Q: The target is 2-isopropylmalate synthase from Actinomycetes.

Target sequence: MRFRTTIELNGKTATGFEIPAETVEALGGGRRPAVNVTINDHTYRSTVATMGGRFMVPLSAENRQGSGVAAGDEVEVKVTLDTAPREVTVPGDLAAALDAAPEAKRFFESLSYSRKRWHVLNVEGAKKPETRRRRVADTVARLAEGVA

Starting minibinder: MSEKEFVESVVESAKEFLRENGFRILSVEVGDYGAARLTVSTKNGEEVSIFVAPDDEDFVDVIIDKGGRVYEAIIFQSMAKEELEMFLEEYVLN

In silico complex, binder last:
């Protein structure tokens, strides 16, 4: 599904774009479908949000950089329904530490989506490299003991 | 409003809405970087987890984990209360 839209600034830094209601309907994934979004050959996963009868798709700072766009730009957007199973993307350092600890990896893989995501966000939220390394080690140690 | 303050306001709105609809708040966990996890019990004793994570300065990612089924919404600050309540009504209250 392709359409032209303008990148909107909502508040100070949050950006997104409106998706036509009939495009949401045609995607067939309900009112808040998971989608793959392509702008200027940059593709990212997102979710359609609802805002007072409008359908909006967020565009994070990382994805603005990747697509080379800014608020106020008119762009062509390609949107497709994302039907992939919900999986948590594990950052490379945590993944490597889990690979080195088979019991922790097995327990992590048994966790719910939200619990896996909690651990990933805890690691990714560390701003200093030393703190991040500590959180990776602590996470793996707790998982090895069977603590979620 | 900071990301942490926005996450906290979303959690408080969810707590208020769910209490008004007869849910019991079991726990609230707050992570170091401002994410939060709200666990509630339905009237039938079913446990539901609601995870709120910052995504950018003016929006959050809200994830409902109900019986292994996962629902996600991204909520802009400008419409947070209305959109949150619609999301919770659709997937938690049912």
């Amino acid at each position: 599904m392709r359409f032209r839209t303008t990148i909107e600034l909502n508040g100070k830094t949050a950006t997104g774009f409106e998706i036509p209601a009939e495009t949401v309907e045609a995607l067939g994934g309900g009112r808040r479908p998971a989608v793959n979004v392509t702008i200027n050959d940059h593709t990212y996963r997102s979710t359609v949000a609802t805002m007072g009868g409008r359908f909006m798709v967020p565009l994070s700072a990382e994805n603005r950089q990747g697509s080379g766009v800014a608020a106020g730009d008119e762009v062509e957007v390609k949107v497709t329904l994302d039907t992939a199973p919900r999986e948590v993307t594990v950052p490379g350092d945590l993944a490597a530490a889990l690979d080195a600890a088979p019991e922790a990896k097995r327990f992590f893989e048994s966790l719910s989506y939200s619990r896996k995501r909690w651990h990933v966000l805890n690691v990714e939220g560390a701003k200093k490299p030393e703190t991040r390394r500590r959180r990776v080690a602590d996470t793996v140690a707790r998982l090895a003991e069977g603590v979620a | 409003m900071s990301e942490k303050e926005f996450v906290e306001s979303v959690v408080e709105s969810a707590k208020e809405f769910l209490r008004e609809n007869g849910f019991r708040i079991l726990s609230v966990e707050v992570g170091d970087y401002g994410a939060a996890r709200l666990t509630v019990s339905t009237k039938n004793g079913e446990e539901v987890s609601i995870f709120v994570a910052p995504d950018d300065e003016d929006f959050v990612d809200v994830i409902i984990d109900k019986g292994g089924r996962v629902y996600e919404a991204i909520i802009f600050q400008s419409m947070a209360k209305e959109e949150l309540e619609m999301f919770l009504e659709e997937y938690v209250l049912n």

All structures and binding changes here are computed predictions, not laboratory measurements.

What does D61M, on the binder's fourth strand, do in the first round?

A: Predicted affinity holds steady, so the starting design remains the running best. The aspartate forms a salt bridge with target R117, whereas methionine packs against that arginine. Nonpolar contact may make up for the lost charge pair, though contacts also shift elsewhere.

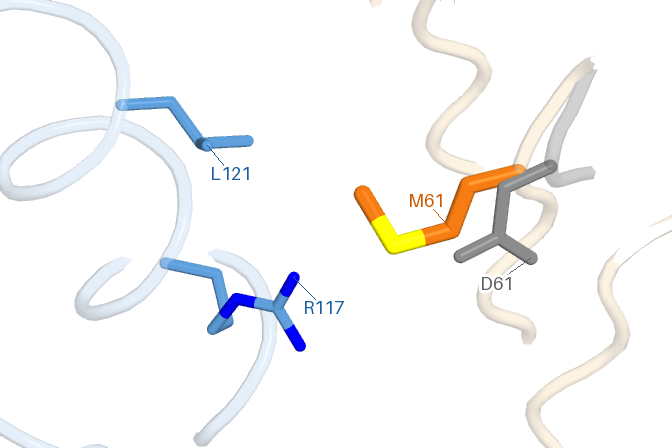
D61M beside target R117 and L121, with the old side chain gray, the new one orange and target residues blue. Throughout, dashed lines are the polar contacts of just the one model drawn; some don't hold up in repeat predictions, and the text doesn't count them.

Q: What about A53F, on the third strand?

A: Predicted affinity rises sharply, and this becomes the running best. Alanine only grazes target L121, while phenylalanine rests against R117, W118 and L121 on a target helix. The large ring probably fills space that a methyl group leaves open, covering the tryptophan, the leucine and the arginine's hydrocarbon stem.

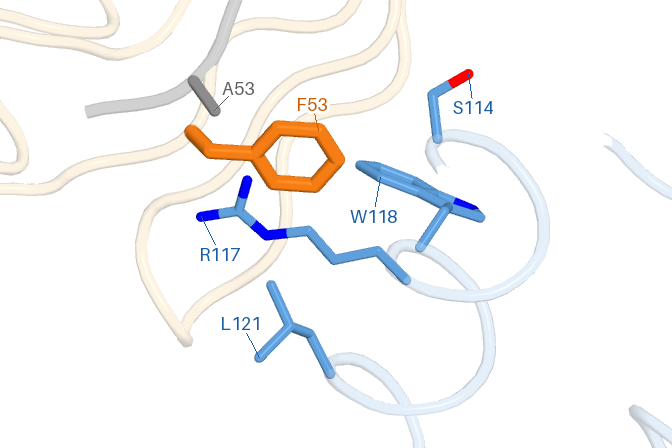
A53F with target S114, R117, W118 and L121.

Q: With A53F in place, how does E90R in the second helix fare?

A: It lowers predicted affinity and is dropped. The glutamate pairs with target R32, but arginine finds no lasting partner. Reversing the charge removes an attraction and may add repulsion.

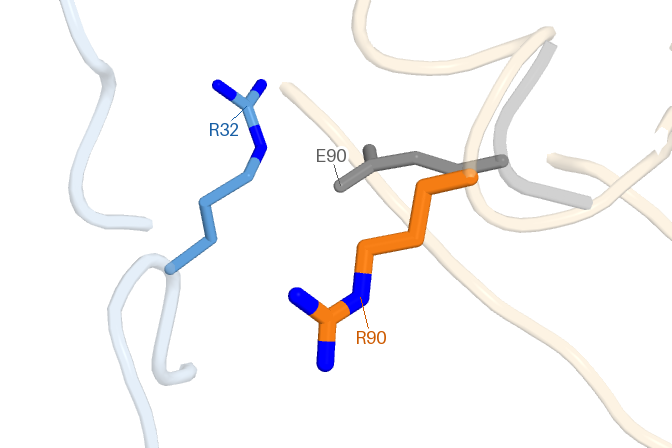
E90R with target R32.

Q: What happens with D65N, on the fourth strand?

A: Predicted affinity falls steeply, so the aspartate stays. It hydrogen-bonds to target S112 and S114 and forms a salt bridge with R115. The asparagine variant cannot be placed reliably on the target, so its contacts are unknown. Since asparagine is similar in shape but neutral, the missing charge is the likely cause.

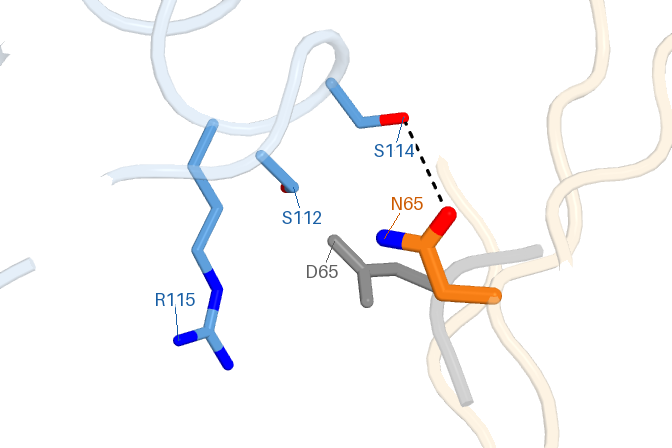
D65N with target S112, S114 and R115.

Q: And I74V, on the fifth strand?

A: There is little change in predicted affinity, and the running best stands. Both side chains lie against target T47, A49 and P58. This strand surface seems to accept either branched hydrophobic residue, although valine is a carbon smaller.

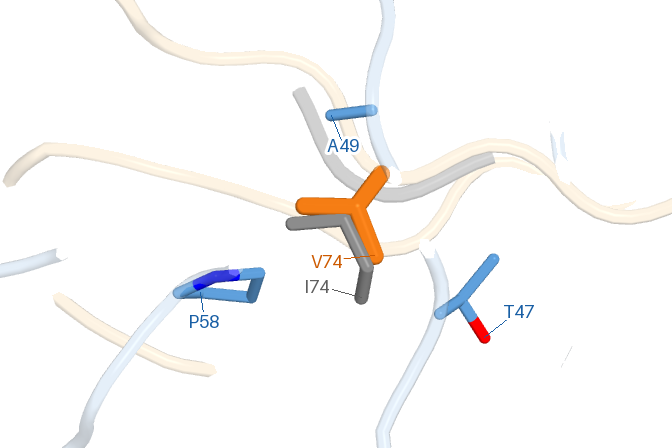
I74V with target T47, A49 and P58.

Q: Farther along that strand, what does F76L do?

A: Predicted affinity stays level, and phenylalanine is retained. Its ring touches target A49, M51, M56 and P58, while leucine touches N10 and M51. An aromatic ring appears dispensable here when another sizeable hydrophobic group replaces it.

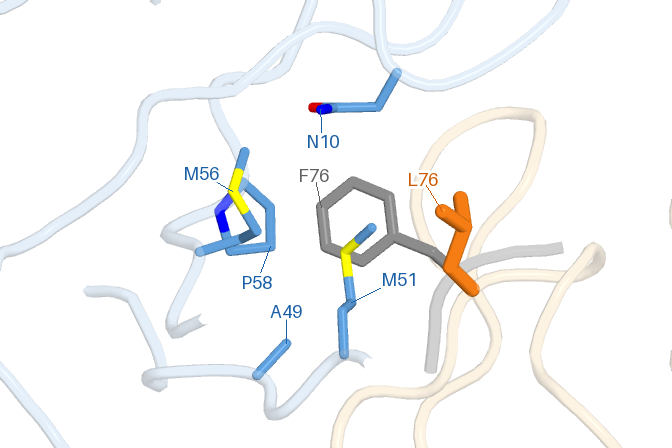
F76L with target N10, A49, M51, M56 and P58.

Q: How does the round with E83I, in the second helix, turn out?

A: Predicted affinity falls, and the edit is discarded. Glutamate lies against target T50 and M51 and hydrogen-bonds to T50 and the backbone of G52. Isoleucine packs against target A49 and M51, but its side chain cannot form hydrogen bonds. The new packing apparently does not repay their loss.

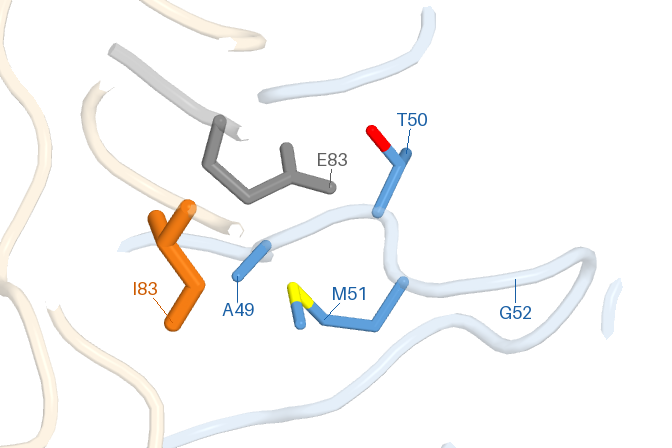
E83I with target A49, T50, M51 and G52.

Q: What comes of A36L, on the second strand?

A: Predicted affinity is much the same, so alanine remains. Either residue only brushes target W118, which suggests that extra bulk here does not reach a useful surface.

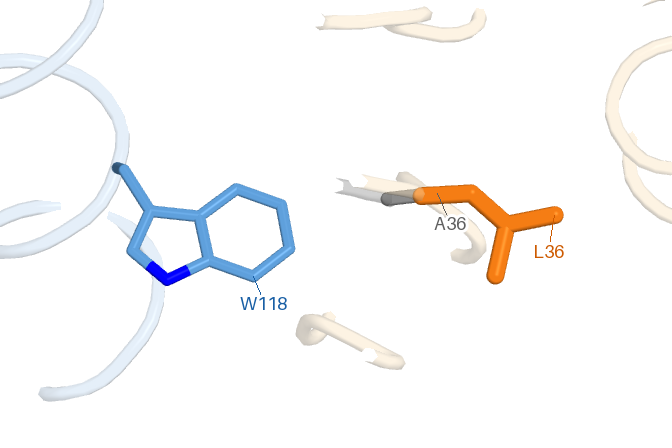
A36L with target W118.

Q: And D55E, on the third strand?

A: Predicted affinity rises, and D55E joins A53F in the running best. Aspartate has no consistent contact with the target, whereas glutamate forms a salt bridge with target R117. The charge is identical, so the extra methylene group probably supplies the necessary reach.

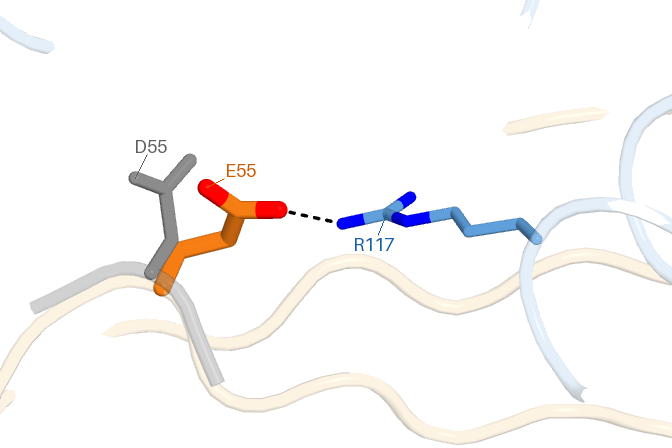
D55E with target R117.

Q: What is the effect of F87D, in the second helix?

A: Predicted affinity goes down, so the edit is left behind. Phenylalanine makes only glancing contact with target R32, and aspartate gains a salt bridge to it, which does not explain the fall. Elsewhere, binder D65 loses its hydrogen bond to target S114, and binder F76 loses contact with target N10. Aspartate also tends to suit helices poorly and might unsettle the binder's fold.

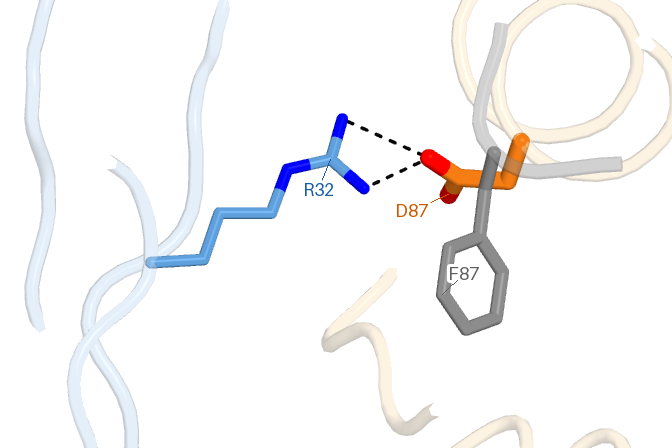
F87D with target R32.

Q: How does V70E, on the fifth strand, compare with the running best?

A: It raises predicted affinity and is carried forward with A53F and D55E. Valine scarcely reaches target S112 and S114. Glutamate hydrogen-bonds to both serines and to the backbone of target Y113 and S114, while packing against S112 and Y113. Backbone NH groups are exposed at the start of a helix, so the carboxylate plausibly caps this one. Binder D65 meanwhile gives up its bond to target S114.

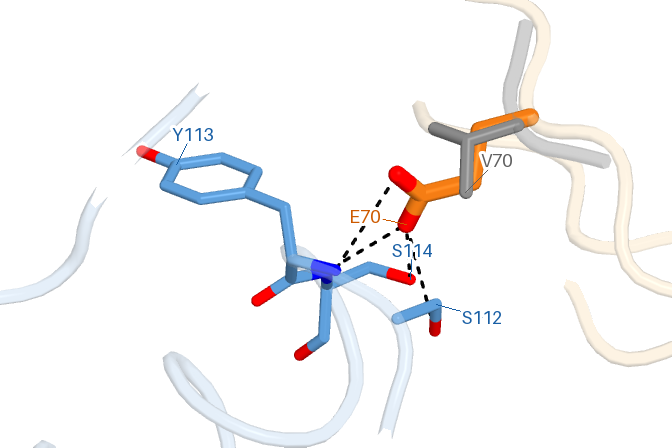
V70E with target S112, Y113 and S114.

Q: On that design, what does D65I do?

A: It brings a large fall in predicted affinity and is rejected. Aspartate still has a hydrogen bond to target S112 and a salt bridge with R115, whereas isoleucine merely leans on R115. Binder E70 also loses its packing against target Y113. Together with D65N, this points to a need for negative charge here, even with another acid nearby.

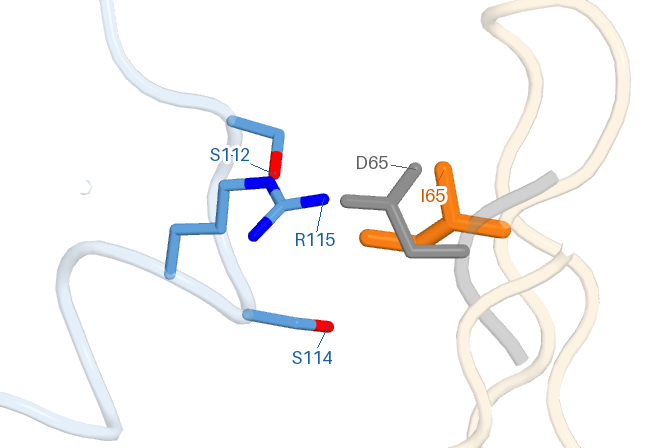
D65I with target S112, S114 and R115.

Q: What about F59E, on the fourth strand?

A: Predicted affinity hardly moves, and the running best is unchanged. Phenylalanine sits against target P58, while glutamate only skims it. That ring contact seems to contribute little.

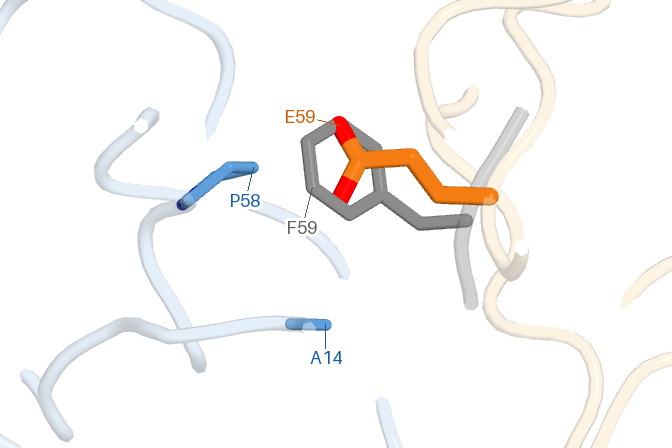
F59E with target A14 and P58.

Q: Back on the third strand, how does F53W fare?

A: Predicted affinity is about equal, so phenylalanine stays. Both rings contact target S114, R117 and L121, and tryptophan also reaches W118. However, binder A35 loses contact with target W118, and binder E55 loses its salt bridge to target R117. The gains and losses may cancel.

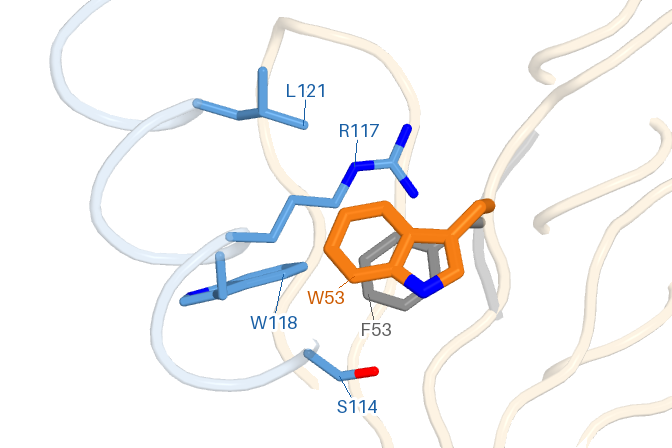
F53W with target S114, R117, W118 and L121.

Q: And S78L, in the loop after the fifth strand?

A: No clear shift in predicted affinity follows, and serine is kept. Its hydrogen bond to target N10 gives way to leucine packing against target M51, apparently an even trade.

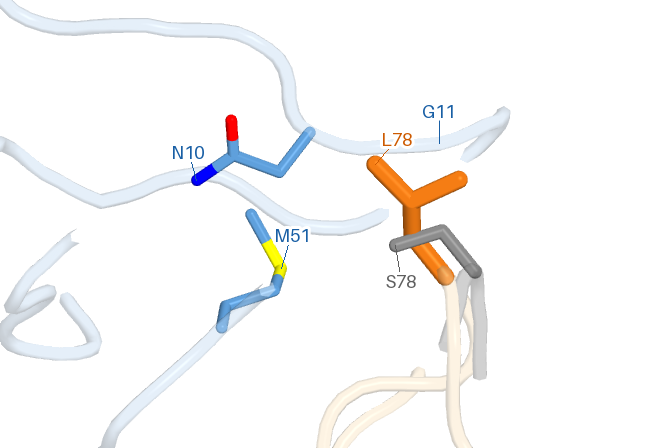
S78L with target N10, G11 and M51.

Q: What does the round with D65E show?

A: Predicted affinity is essentially unchanged, and the running best keeps aspartate. Glutamate preserves both the hydrogen bond to target S112 and the salt bridge with R115, and it also packs against that arginine. Set beside asparagine and isoleucine, it suggests that charge matters more than length at this position.

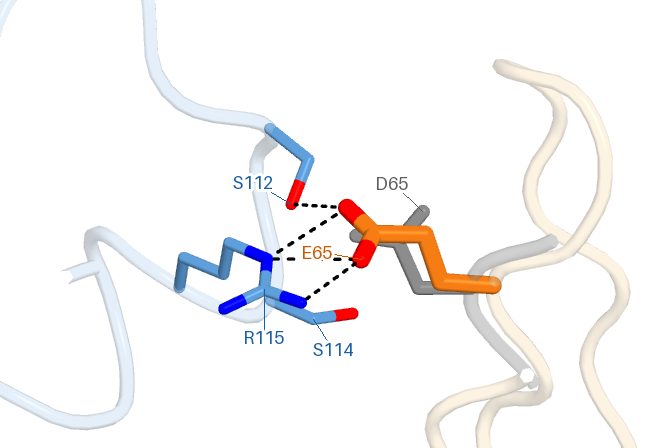
D65E with target S112, S114 and R115.

Q: What happens with F53E?

A: Predicted affinity falls, and the edit is set aside. Glutamate replaces the ring's packing against target S114, R117 and L121 with a salt bridge to R117, while binder E55 and D61 both lose theirs. The new acid probably competes for an arginine that already has partners, and it sacrifices the coverage that either aromatic ring provides.

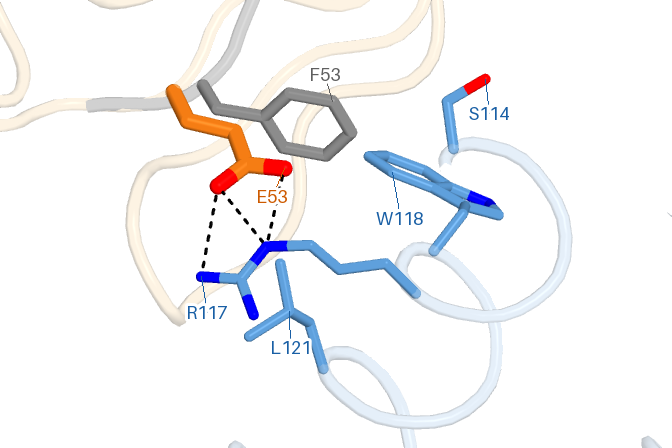
F53E with target S114, R117, W118 and L121.

Q: Which design ranks highest overall?

A: The one carrying A53F+D55E+V70E. Its predicted affinity is far above that of the start, and its interface is modelled with confidence.

Its sequence: MSEKEFVESVVESAKEFLRENGFRILSVEVGDYGAARLTVSTKNGEEVSIFVFPEDEDFVDVIIDKGGREYEAIIFQSMAKEELEMFLEEYVLN

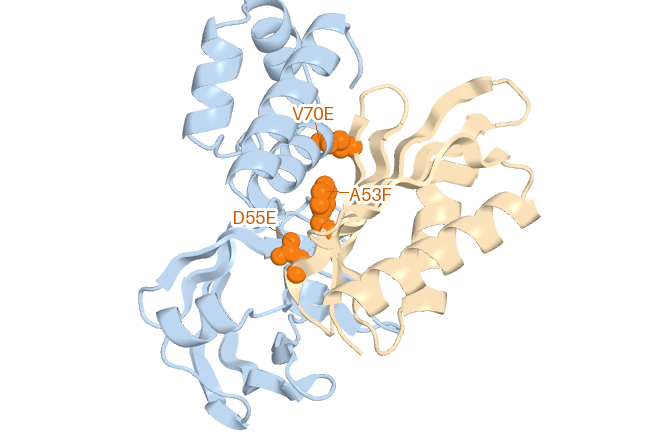
The whole final complex, with the target pale blue, the binder pale orange and the side chains of A53F+D55E+V70E as orange spheres.

Q: What does this target want from a binder?

A: The predictions favor an aromatic patch flanked by acids, facing the target helix that begins near Y113. Binder position 53 does best with phenylalanine or tryptophan, against target R117 and L121, while binder Y33 and F51 help cover target W118. Binder position 65 calls for either acid, facing target S112 and R115. Glutamate is favored at binder position 70, where it bonds to the start of the helix, and at 55, where it reaches target R117.

On the binder's second helix, the predictions favor keeping E83 for target T50 and G52, E90 for target R32, and phenylalanine over aspartate at 87. Binder positions 74 and 76 meet the target's strands with hydrophobic side chains and tolerate somewhat smaller ones. The edits tried at binder positions 36, 59, 61 and 78 make little predicted difference.

Above all, the predictions argue against removing the charge at binder position 65. They also disfavor a small or acidic residue at 53, a hydrophobic replacement at 83 and a positive charge at 90. A new salt bridge alone does not ensure higher predicted affinity, since what the edit displaces can matter more.